A tyrosine, the only aromatic side chain on the helical part of the site, stood among the aliphatic patches and charged residues that a binder had to cover. The target was a MerR family DNA-binding protein from Bacillaceae, or possibly one domain of it.

Target sequence: MQRCLKETGMPLSKIKEYTELYAVGNTTFLQREEMLMQHKLEVQKKIEESVKHLEEINYKIAMYELQKEEVKKNPNYNCKCHGLEIKNVN

The starting design was a minibinder of 93 residues: MSAIEKLERRLREIEREIERAKEAKQEALEELQSPDTPSRRRYELNERIDVLFYEIVELRQQKSAVRRALILRKRREEEEEEEEGGRRRRRRR

This is the structural model for those sequences.
Amino acid sequence: MQRCLKETGMPLSKIKEYTELYAVGNTTFLQREEMLMQHKLEVQKKIEESVKHLEEINYKIAMYELQKEEVKKNPNYNCKCHGLEIKNVN
Amino acid sequence: MSAIEKLERRLREIEREIERAKEAKQEALEELQSPDTPSRRRYELNERIDVLFYEIVELRQQKSAVRRALILRKRREEEEEEEEGGRRRRRRR
Repeated sequence: MQRCLKETGMPLSKIKEYTELYAVGNTTFLQREEMLMQHKLEVQKKIEESVKHLEEINYKIAMYELQKEEVKKNPNYNCKCHGLEIKNVN
Repeated sequence: MSAIEKLERRLREIEREIERAKEAKQEALEELQSPDTPSRRRYELNERIDVLFYEIVELRQQKSAVRRALILRKRREEEEEEEEGGRRRRRRR
């Protein structure tokens, strides 16, 4: 129980509070449920933030792919690949 | 409508859908925090919050894919224009 809650990112102080309520028994059932519901909302918030960060990373990766294509198109591109540059022969 | 314009329209639609879902989720959260909310209603709100959460996550993944497709499509069309211009000059027929 404590390991599972810790893995979800619940602060140790909240885990202790939850565990103490659990040891009391069924009279704390609703309090324990409310603690888990609040923690779920915090986990959801972190997931949403991570998805937003991944969006930005993917965008930056795509921008680097565009920059690679511009380097290959540059007539002054001097790659040691012996003139595999885009041709200027037009 | 061009492929780029279709992708840009889809991106705006996704962003509007995300904002609508976020607003609905916030309304449900505010109601859930009221101490007077009956237990049956609290259950319904919690289910609605979860549905909206997964909808937002899915929409953000769709947004990321559309943004990437838009960037790559713009580059492809630039390449096609350059190739057609070059090919016409070389072929001379």

All structures and effects on binding described here were computed, and none was measured.

At the start, the binder's second helix ran along the site. Its Phe53 lay against target Gln44, Ile47 and Glu48, its Arg60 and Lys63 paired with target Glu55, and its Ile71 met the target's tyrosine, Tyr59, along with Met63 and Leu66. From the first helix, Leu29 and Leu32 covered target Leu41 and Met37.

Step 1 changed binder Leu29 to Asn, Ile56 to Leu, Arg60 to His and Arg67 to Ala, and the result was expected to be a far weaker binder. Leu29 had covered target Leu41, while Ile56 had only grazed Glu48. Arg60 and Arg67 had formed salt bridges with target Glu55 and Glu56. The variant could not be placed reliably on the target. Losing nonpolar contact and charge pairing together may have been too much, but no single change could be blamed. The starting design remained the incumbent.

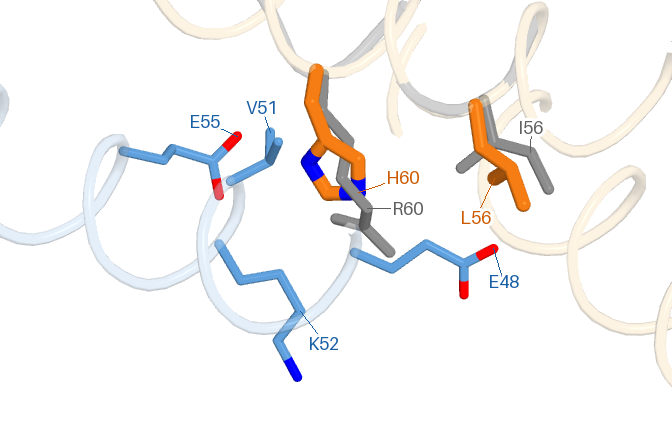
Binder Arg60 to His and Ile56 to Leu near target Glu48, Val51, Lys52 and Glu55, with old side chains in gray, new ones in orange and target residues in blue. Dashes in these pictures mark polar contacts in a single prediction; the text goes by what most predictions agree on, which may be fewer bonds.

In step 2, changing binder Ile71 to Val was predicted to be harmless, though no improvement. Valine is also branched and nonpolar, and despite being a carbon shorter it still reached target Tyr59, Met63 and Leu66. Binder Ser64 gained a contact with target Glu55. The incumbent kept isoleucine.

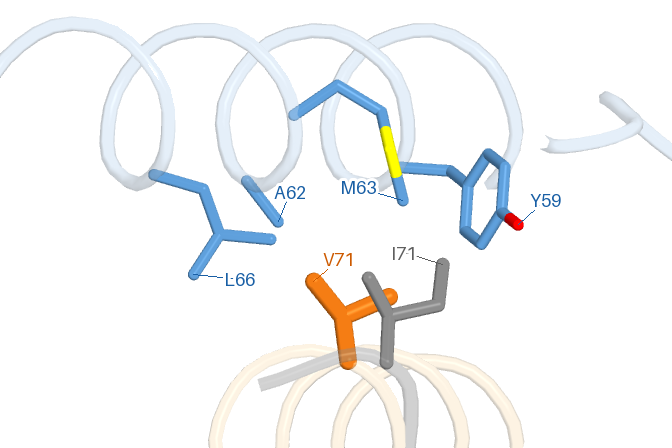
Ile71 to Val beside target Tyr59, Ala62, Met63 and Leu66, with the old binder laid onto the new pose.

Step 3 combined Phe53 to Gln, Arg60 to His, Glu78 to Ile and Arg90 to Gln in the binder's second helix, and it underperformed in silico. No dependable pose emerged. Glu78 and Arg90 had made no lasting contact with the target, so suspicion fell on the loss of the ring beside target Ile47 or of the long side chain over target Val51 and Lys52. The step could not separate these causes, and none of its changes was kept.

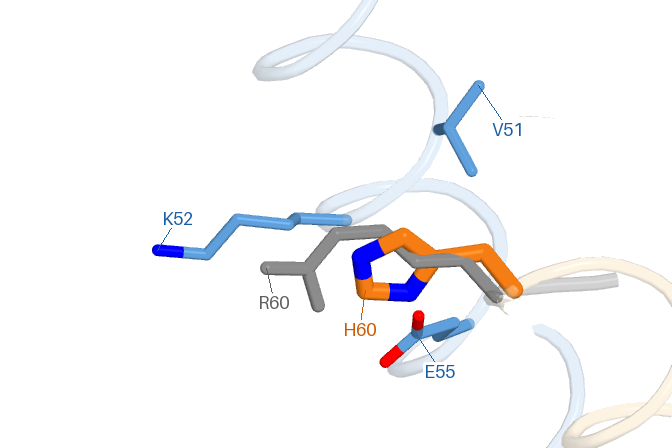
Arg60 to His near target Val51, Lys52 and Glu55, with the variant laid onto the earlier design's pose.

Binder Lys63 to Arg, in step 4, was predicted to improve binding. Both residues formed a salt bridge with target Glu55, but arginine's flat guanidinium group can engage a carboxylate more fully, which may explain the gain. The pose also shifted, and binder Arg67 lost its contacts with target Glu56 and Tyr59, so those appeared dispensable. This variant became the incumbent.

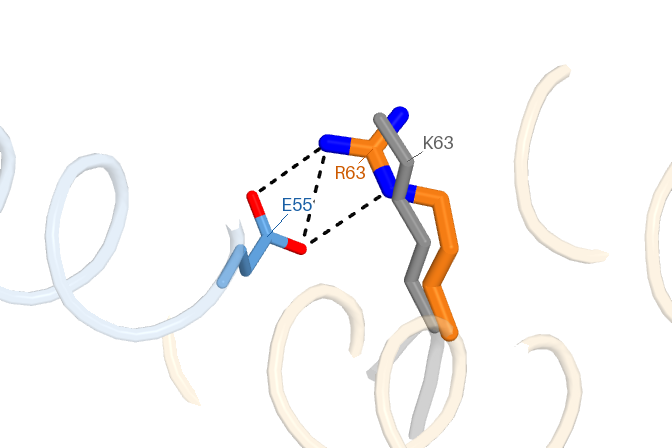
Lys63 to Arg opposite target Glu55.

Step 5 changed the same binder position, Arg63 to Asn, and was predicted to impair binding. The short, neutral amide lost the salt bridge to target Glu55 and found no other steady partner, suggesting that this position needed reach, positive charge or both. Binder Ser64 also lost a hydrogen bond to target Asn58, while Arg67 returned to target Tyr59. Arg63 stayed.

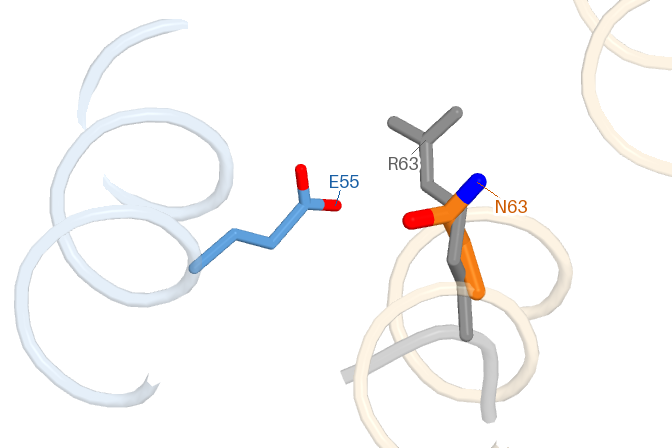
Arg63 to Asn opposite target Glu55.

With Leu32 to Trp in its first helix, the design of step 6 was expected to be a stronger binder. In the incumbent's pose, the leucine only brushed target Leu41. Tryptophan spread over target Glu33, Glu34 and Met37, and its broad ring probably helped by covering the methionine and the nonpolar stems of the glutamates. The pose shifted, with binder Arg42 switching from target Glu34 to Glu33, Lys25 moving from target Glu48 to Gln44, and Leu29 reaching target Met37. Trp32 was carried forward.

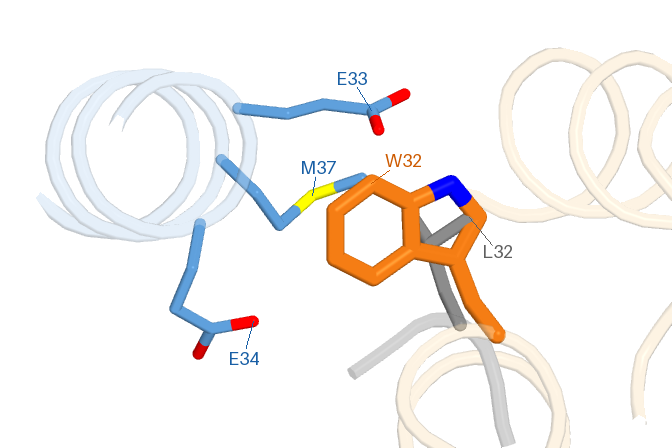
Leu32 to Trp beside target Glu33, Glu34 and Met37, with the old binder laid onto the new pose.

Step 7, binder Leu72 to Phe, outperformed the incumbent in silico. Leucine at this second-helix position had made no consistent contact, whereas the phenyl ring rested against target Ala62 and Leu66. Alanine's small side chain leaves room for a ring, and burying more of this nonpolar patch was the likely benefit. Binder Asn46 lost touch with target Met37, but Phe72 joined the incumbent.

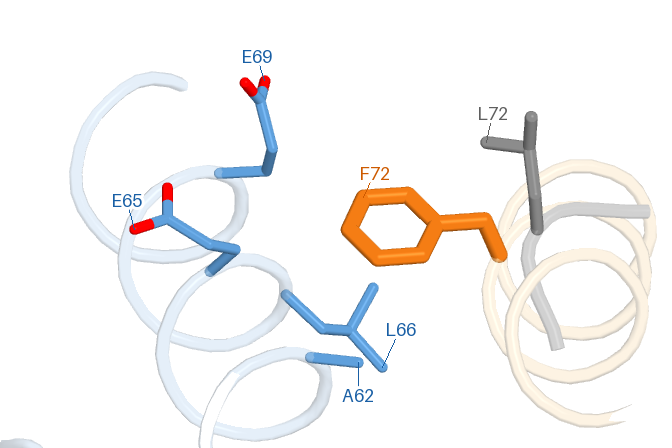
Leu72 to Phe near target Ala62, Glu65, Leu66 and Glu69.

Changing binder Asn46 to Trp in step 8 left predicted binding about where it was. Asparagine had hydrogen-bonded to target Lys40, and tryptophan instead lay against Met37, Lys40 and Leu41. Nearby, binder Trp32 gained target Gln38 and Leu41 but left Glu33, and Leu29 left target Met37. The added packing may have merely offset the lost hydrogen bonds and rearranged neighbours. Asn46 was retained.

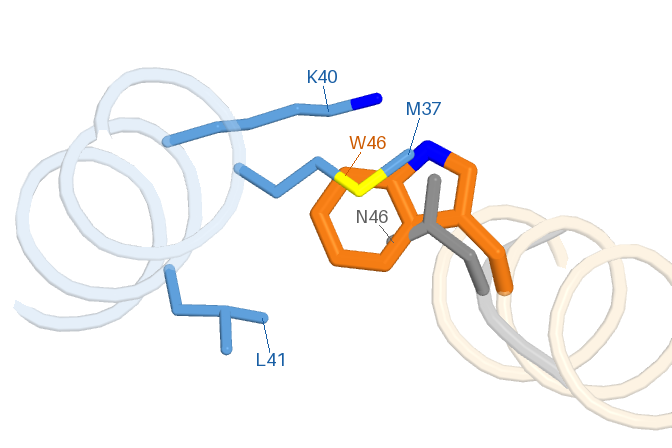
Asn46 to Trp beside target Met37, Lys40 and Leu41, with the old binder laid onto the new pose.

Step 9 tried binder Ile71 to Val with Phe72 now beside it, and the change was predicted to be harmless. Valine held on to target Tyr59 and Leu66 but no longer reached Met63, a contact that therefore seemed to matter little. The incumbent was unchanged.

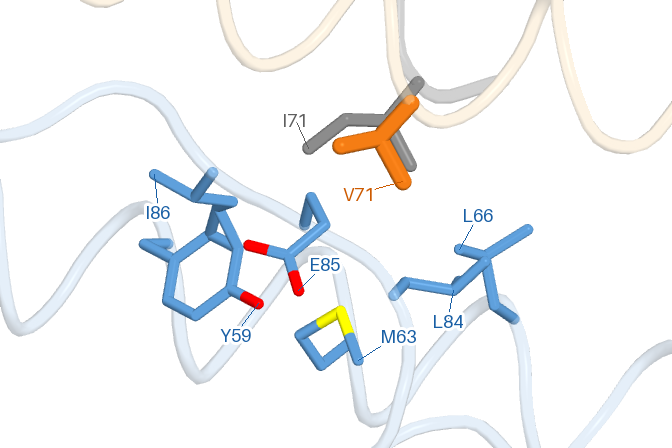
Ile71 to Val among target Tyr59, Met63, Leu66, Leu84, Glu85 and Ile86.

Binder Arg10 to Ala, in step 10, was predicted neither to improve nor to impair binding. This position lay early in the first helix, and neither side chain engaged the target, so there was no interface contact to lose. The change was not adopted.

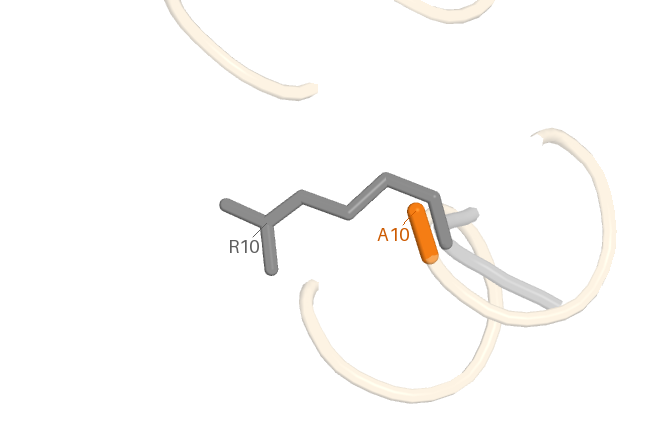
Arg10 to Ala, with no target residue close enough to be drawn.

In step 11, binder Phe53 to Leu was predicted to be harmful. Leucine touched the same target residues, Gln44, Ile47 and Glu48, and contacts even appeared elsewhere, including binder Val57 with target Val51 and a salt bridge from binder Lys25 to target Glu48. The contacts thus did not explain the loss. A flat ring may simply have covered this surface more closely than a smaller, branched side chain could. Phe53 stayed.

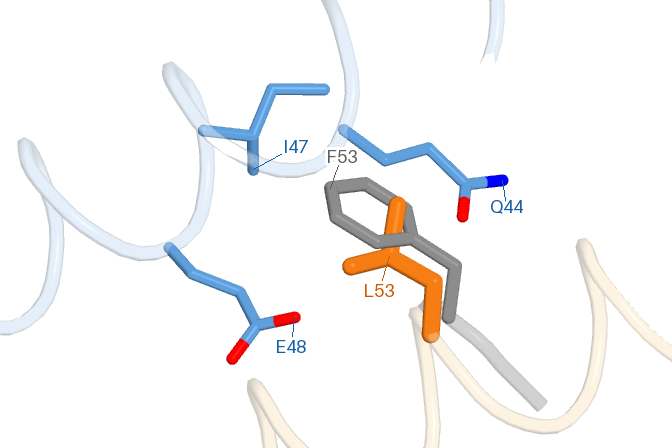
Phe53 to Leu against target Gln44, Ile47 and Glu48.

Step 12 changed binder Glu15 to Gln and performed on a par with the incumbent in silico. It removed a negative charge from the first helix, at a position with no stable target partner before or after. Binder Asn46 and Arg67 regained contact with target Met37 and Tyr59, respectively, to no evident benefit. Glutamate was kept.

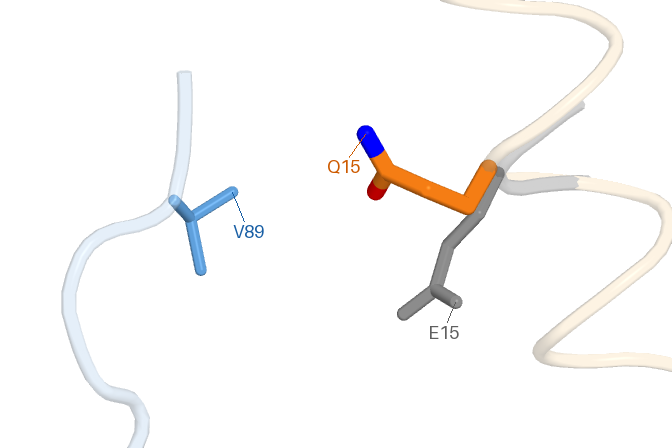
Glu15 to Gln with target Val89, the old binder laid onto the new pose.

Binder Arg75 to Ala followed in step 13 and was predicted to be harmless. Arginine had leaned on target Leu66 and formed a salt bridge with Glu70, and alanine preserved only the leucine contact. Exposed ion pairs often add little because water competes for both charges, which may have been the case at this end of the interface. The incumbent kept Arg75.

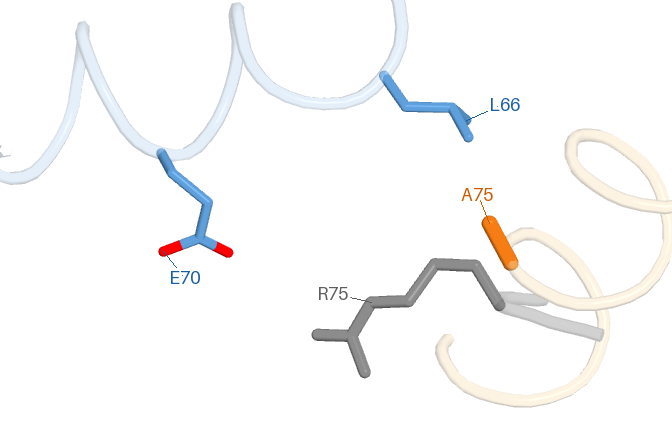
Arg75 to Ala near target Leu66 and Glu70.

Step 14 brought together binder Ile4 to Val, Leu29 to Ile, Arg60 to Met and Arg68 to Gln, a set predicted to be helpful. Position 4 stayed clear of the target. Ile29 kept target Leu41 but gave up Met37, and Gln68 lay against target Asn58 and Ala62 as arginine had. Met60 covered target Val51 and Lys52 without the old salt bridge to Glu55, which now paired with binder Arg67. Binder Asn46 also regained target Met37.

One plausible reading was that methionine suited the valine and the lysine's hydrocarbon stem, while other arginines satisfied the glutamate. No change was tested alone, however, so the credit belonged to the set, and all four entered the incumbent.

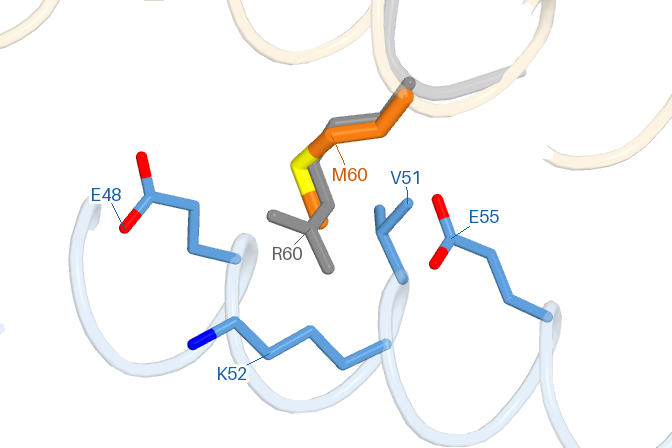
Arg60 to Met beside target Glu48, Val51, Lys52 and Glu55.

After Ala65 to Val in step 15, the design was expected to be neither a stronger nor a weaker binder. Although it sat on the binder's second helix, this position made no regular contact with the target in either form, so the extra nonpolar bulk apparently went unused. Alanine remained.

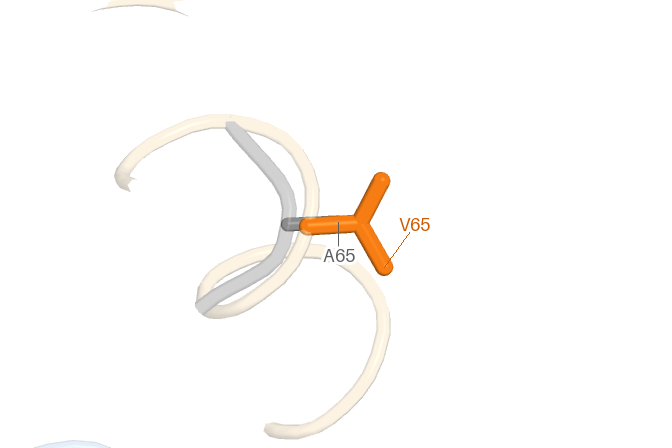
Ala65 to Val, with no target residue near enough to be shown.

Step 16 changed binder Arg42 to Gln, Ile49 to Val, Gln68 to Trp and Glu79 to Asp, and the combination was predicted to impair binding. Trp68 added target Ile61 and Glu65 to its contacts with Asn58 and Ala62, and Val49 still met target Met37. However, Gln42 lost the salt bridge to target Glu33, and Asp79 lost the one to target Lys73 while staying near the like charge of Glu70. A backbone hydrogen bond between binder Asn46 and target Lys40 also disappeared. These polar losses may have outweighed the new packing, or the tryptophan itself may have fitted poorly. The whole set was dropped.

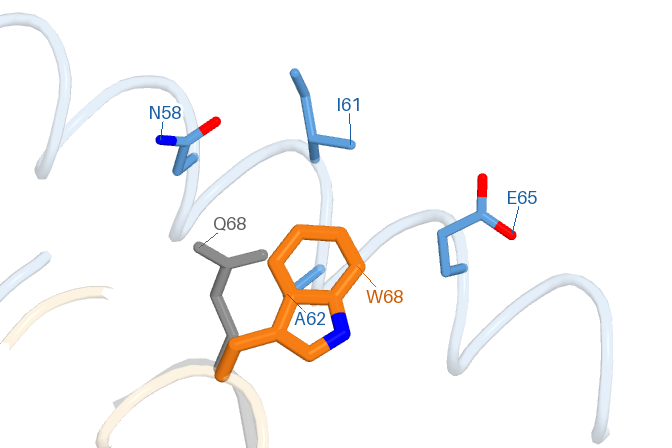
Gln68 to Trp near target Asn58, Ile61, Ala62 and Glu65.

In step 17, binder Gln61 to Leu roughly matched the incumbent in silico. Glutamine had only skimmed target Glu55, and leucine made similarly faint contact with target Val51. The position seemed too peripheral for a nonpolar side chain to bury much surface, and the change was not taken up.

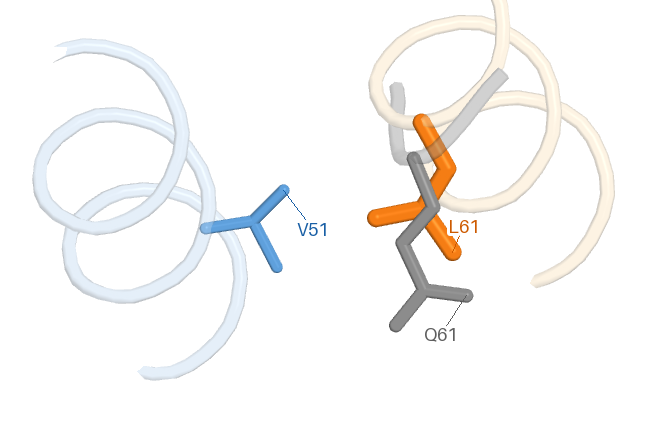
Gln61 to Leu near target Val51.

Step 18 applied binder Ile71 to Val to the incumbent carrying Met60 and Gln68, with no predicted effect of note on binding. Both side chains touched target Tyr59, Ala62, Met63 and Leu66, consistent with a patch that accepted either branched residue. Isoleucine stayed.

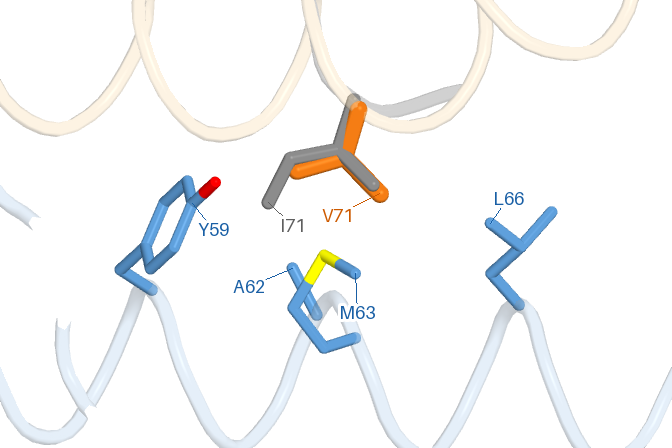
Ile71 to Val against target Tyr59, Ala62, Met63 and Leu66.

The best design overall was the one from step 14, which had a confidently modelled interface and was expected to be a far stronger binder than the start. It carried Ile4 to Val, Leu29 to Ile, Leu32 to Trp, Arg60 to Met, Lys63 to Arg, Arg68 to Gln and Leu72 to Phe.

Final sequence: MSAVEKLERRLREIEREIERAKEAKQEAIEEWQSPDTPSRRRYELNERIDVLFYEIVELMQQRSAVRQALIFRKRREEEEEEEEGGRRRRRRR

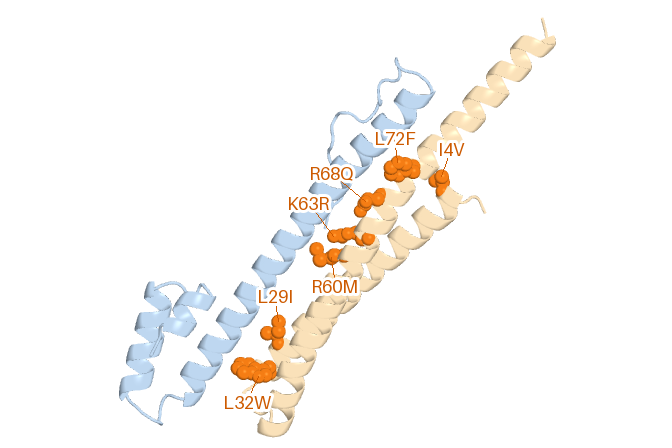
The whole final complex, with the target in pale blue, the binder in pale orange and the side chains that differ from the start as orange spheres.

The predictions favored a binder with aromatic side chains spaced along the site: Trp32 over target Glu33, Glu34 and Met37, Phe53 over target Gln44 and Ile47, and Phe72 over target Ala62 and Leu66. Each outperformed leucine in a direct comparison. Opposite target Glu55, binder position 63 did better with arginine than with lysine or asparagine, and either isoleucine or valine served at position 71 against target Tyr59. The best design also placed Ile29 on target Leu41, Met60 on target Val51 and Gln68 on target Asn58, although these were supported only as a group.

The predictions argued against replacing the ring at binder position 53 with leucine or putting a short neutral residue at 63. Histidine at 60 and the loss of the salt bridges from 42 and 79 deserved caution, having appeared only in combinations that underperformed. Extra bulk was not enough in itself, since tryptophan gained nothing at 46 and belonged to a losing set at 68. Single changes at positions that stayed off the interface or at its fringe, such as 10, 15, 61 and 65, left predicted binding about the same.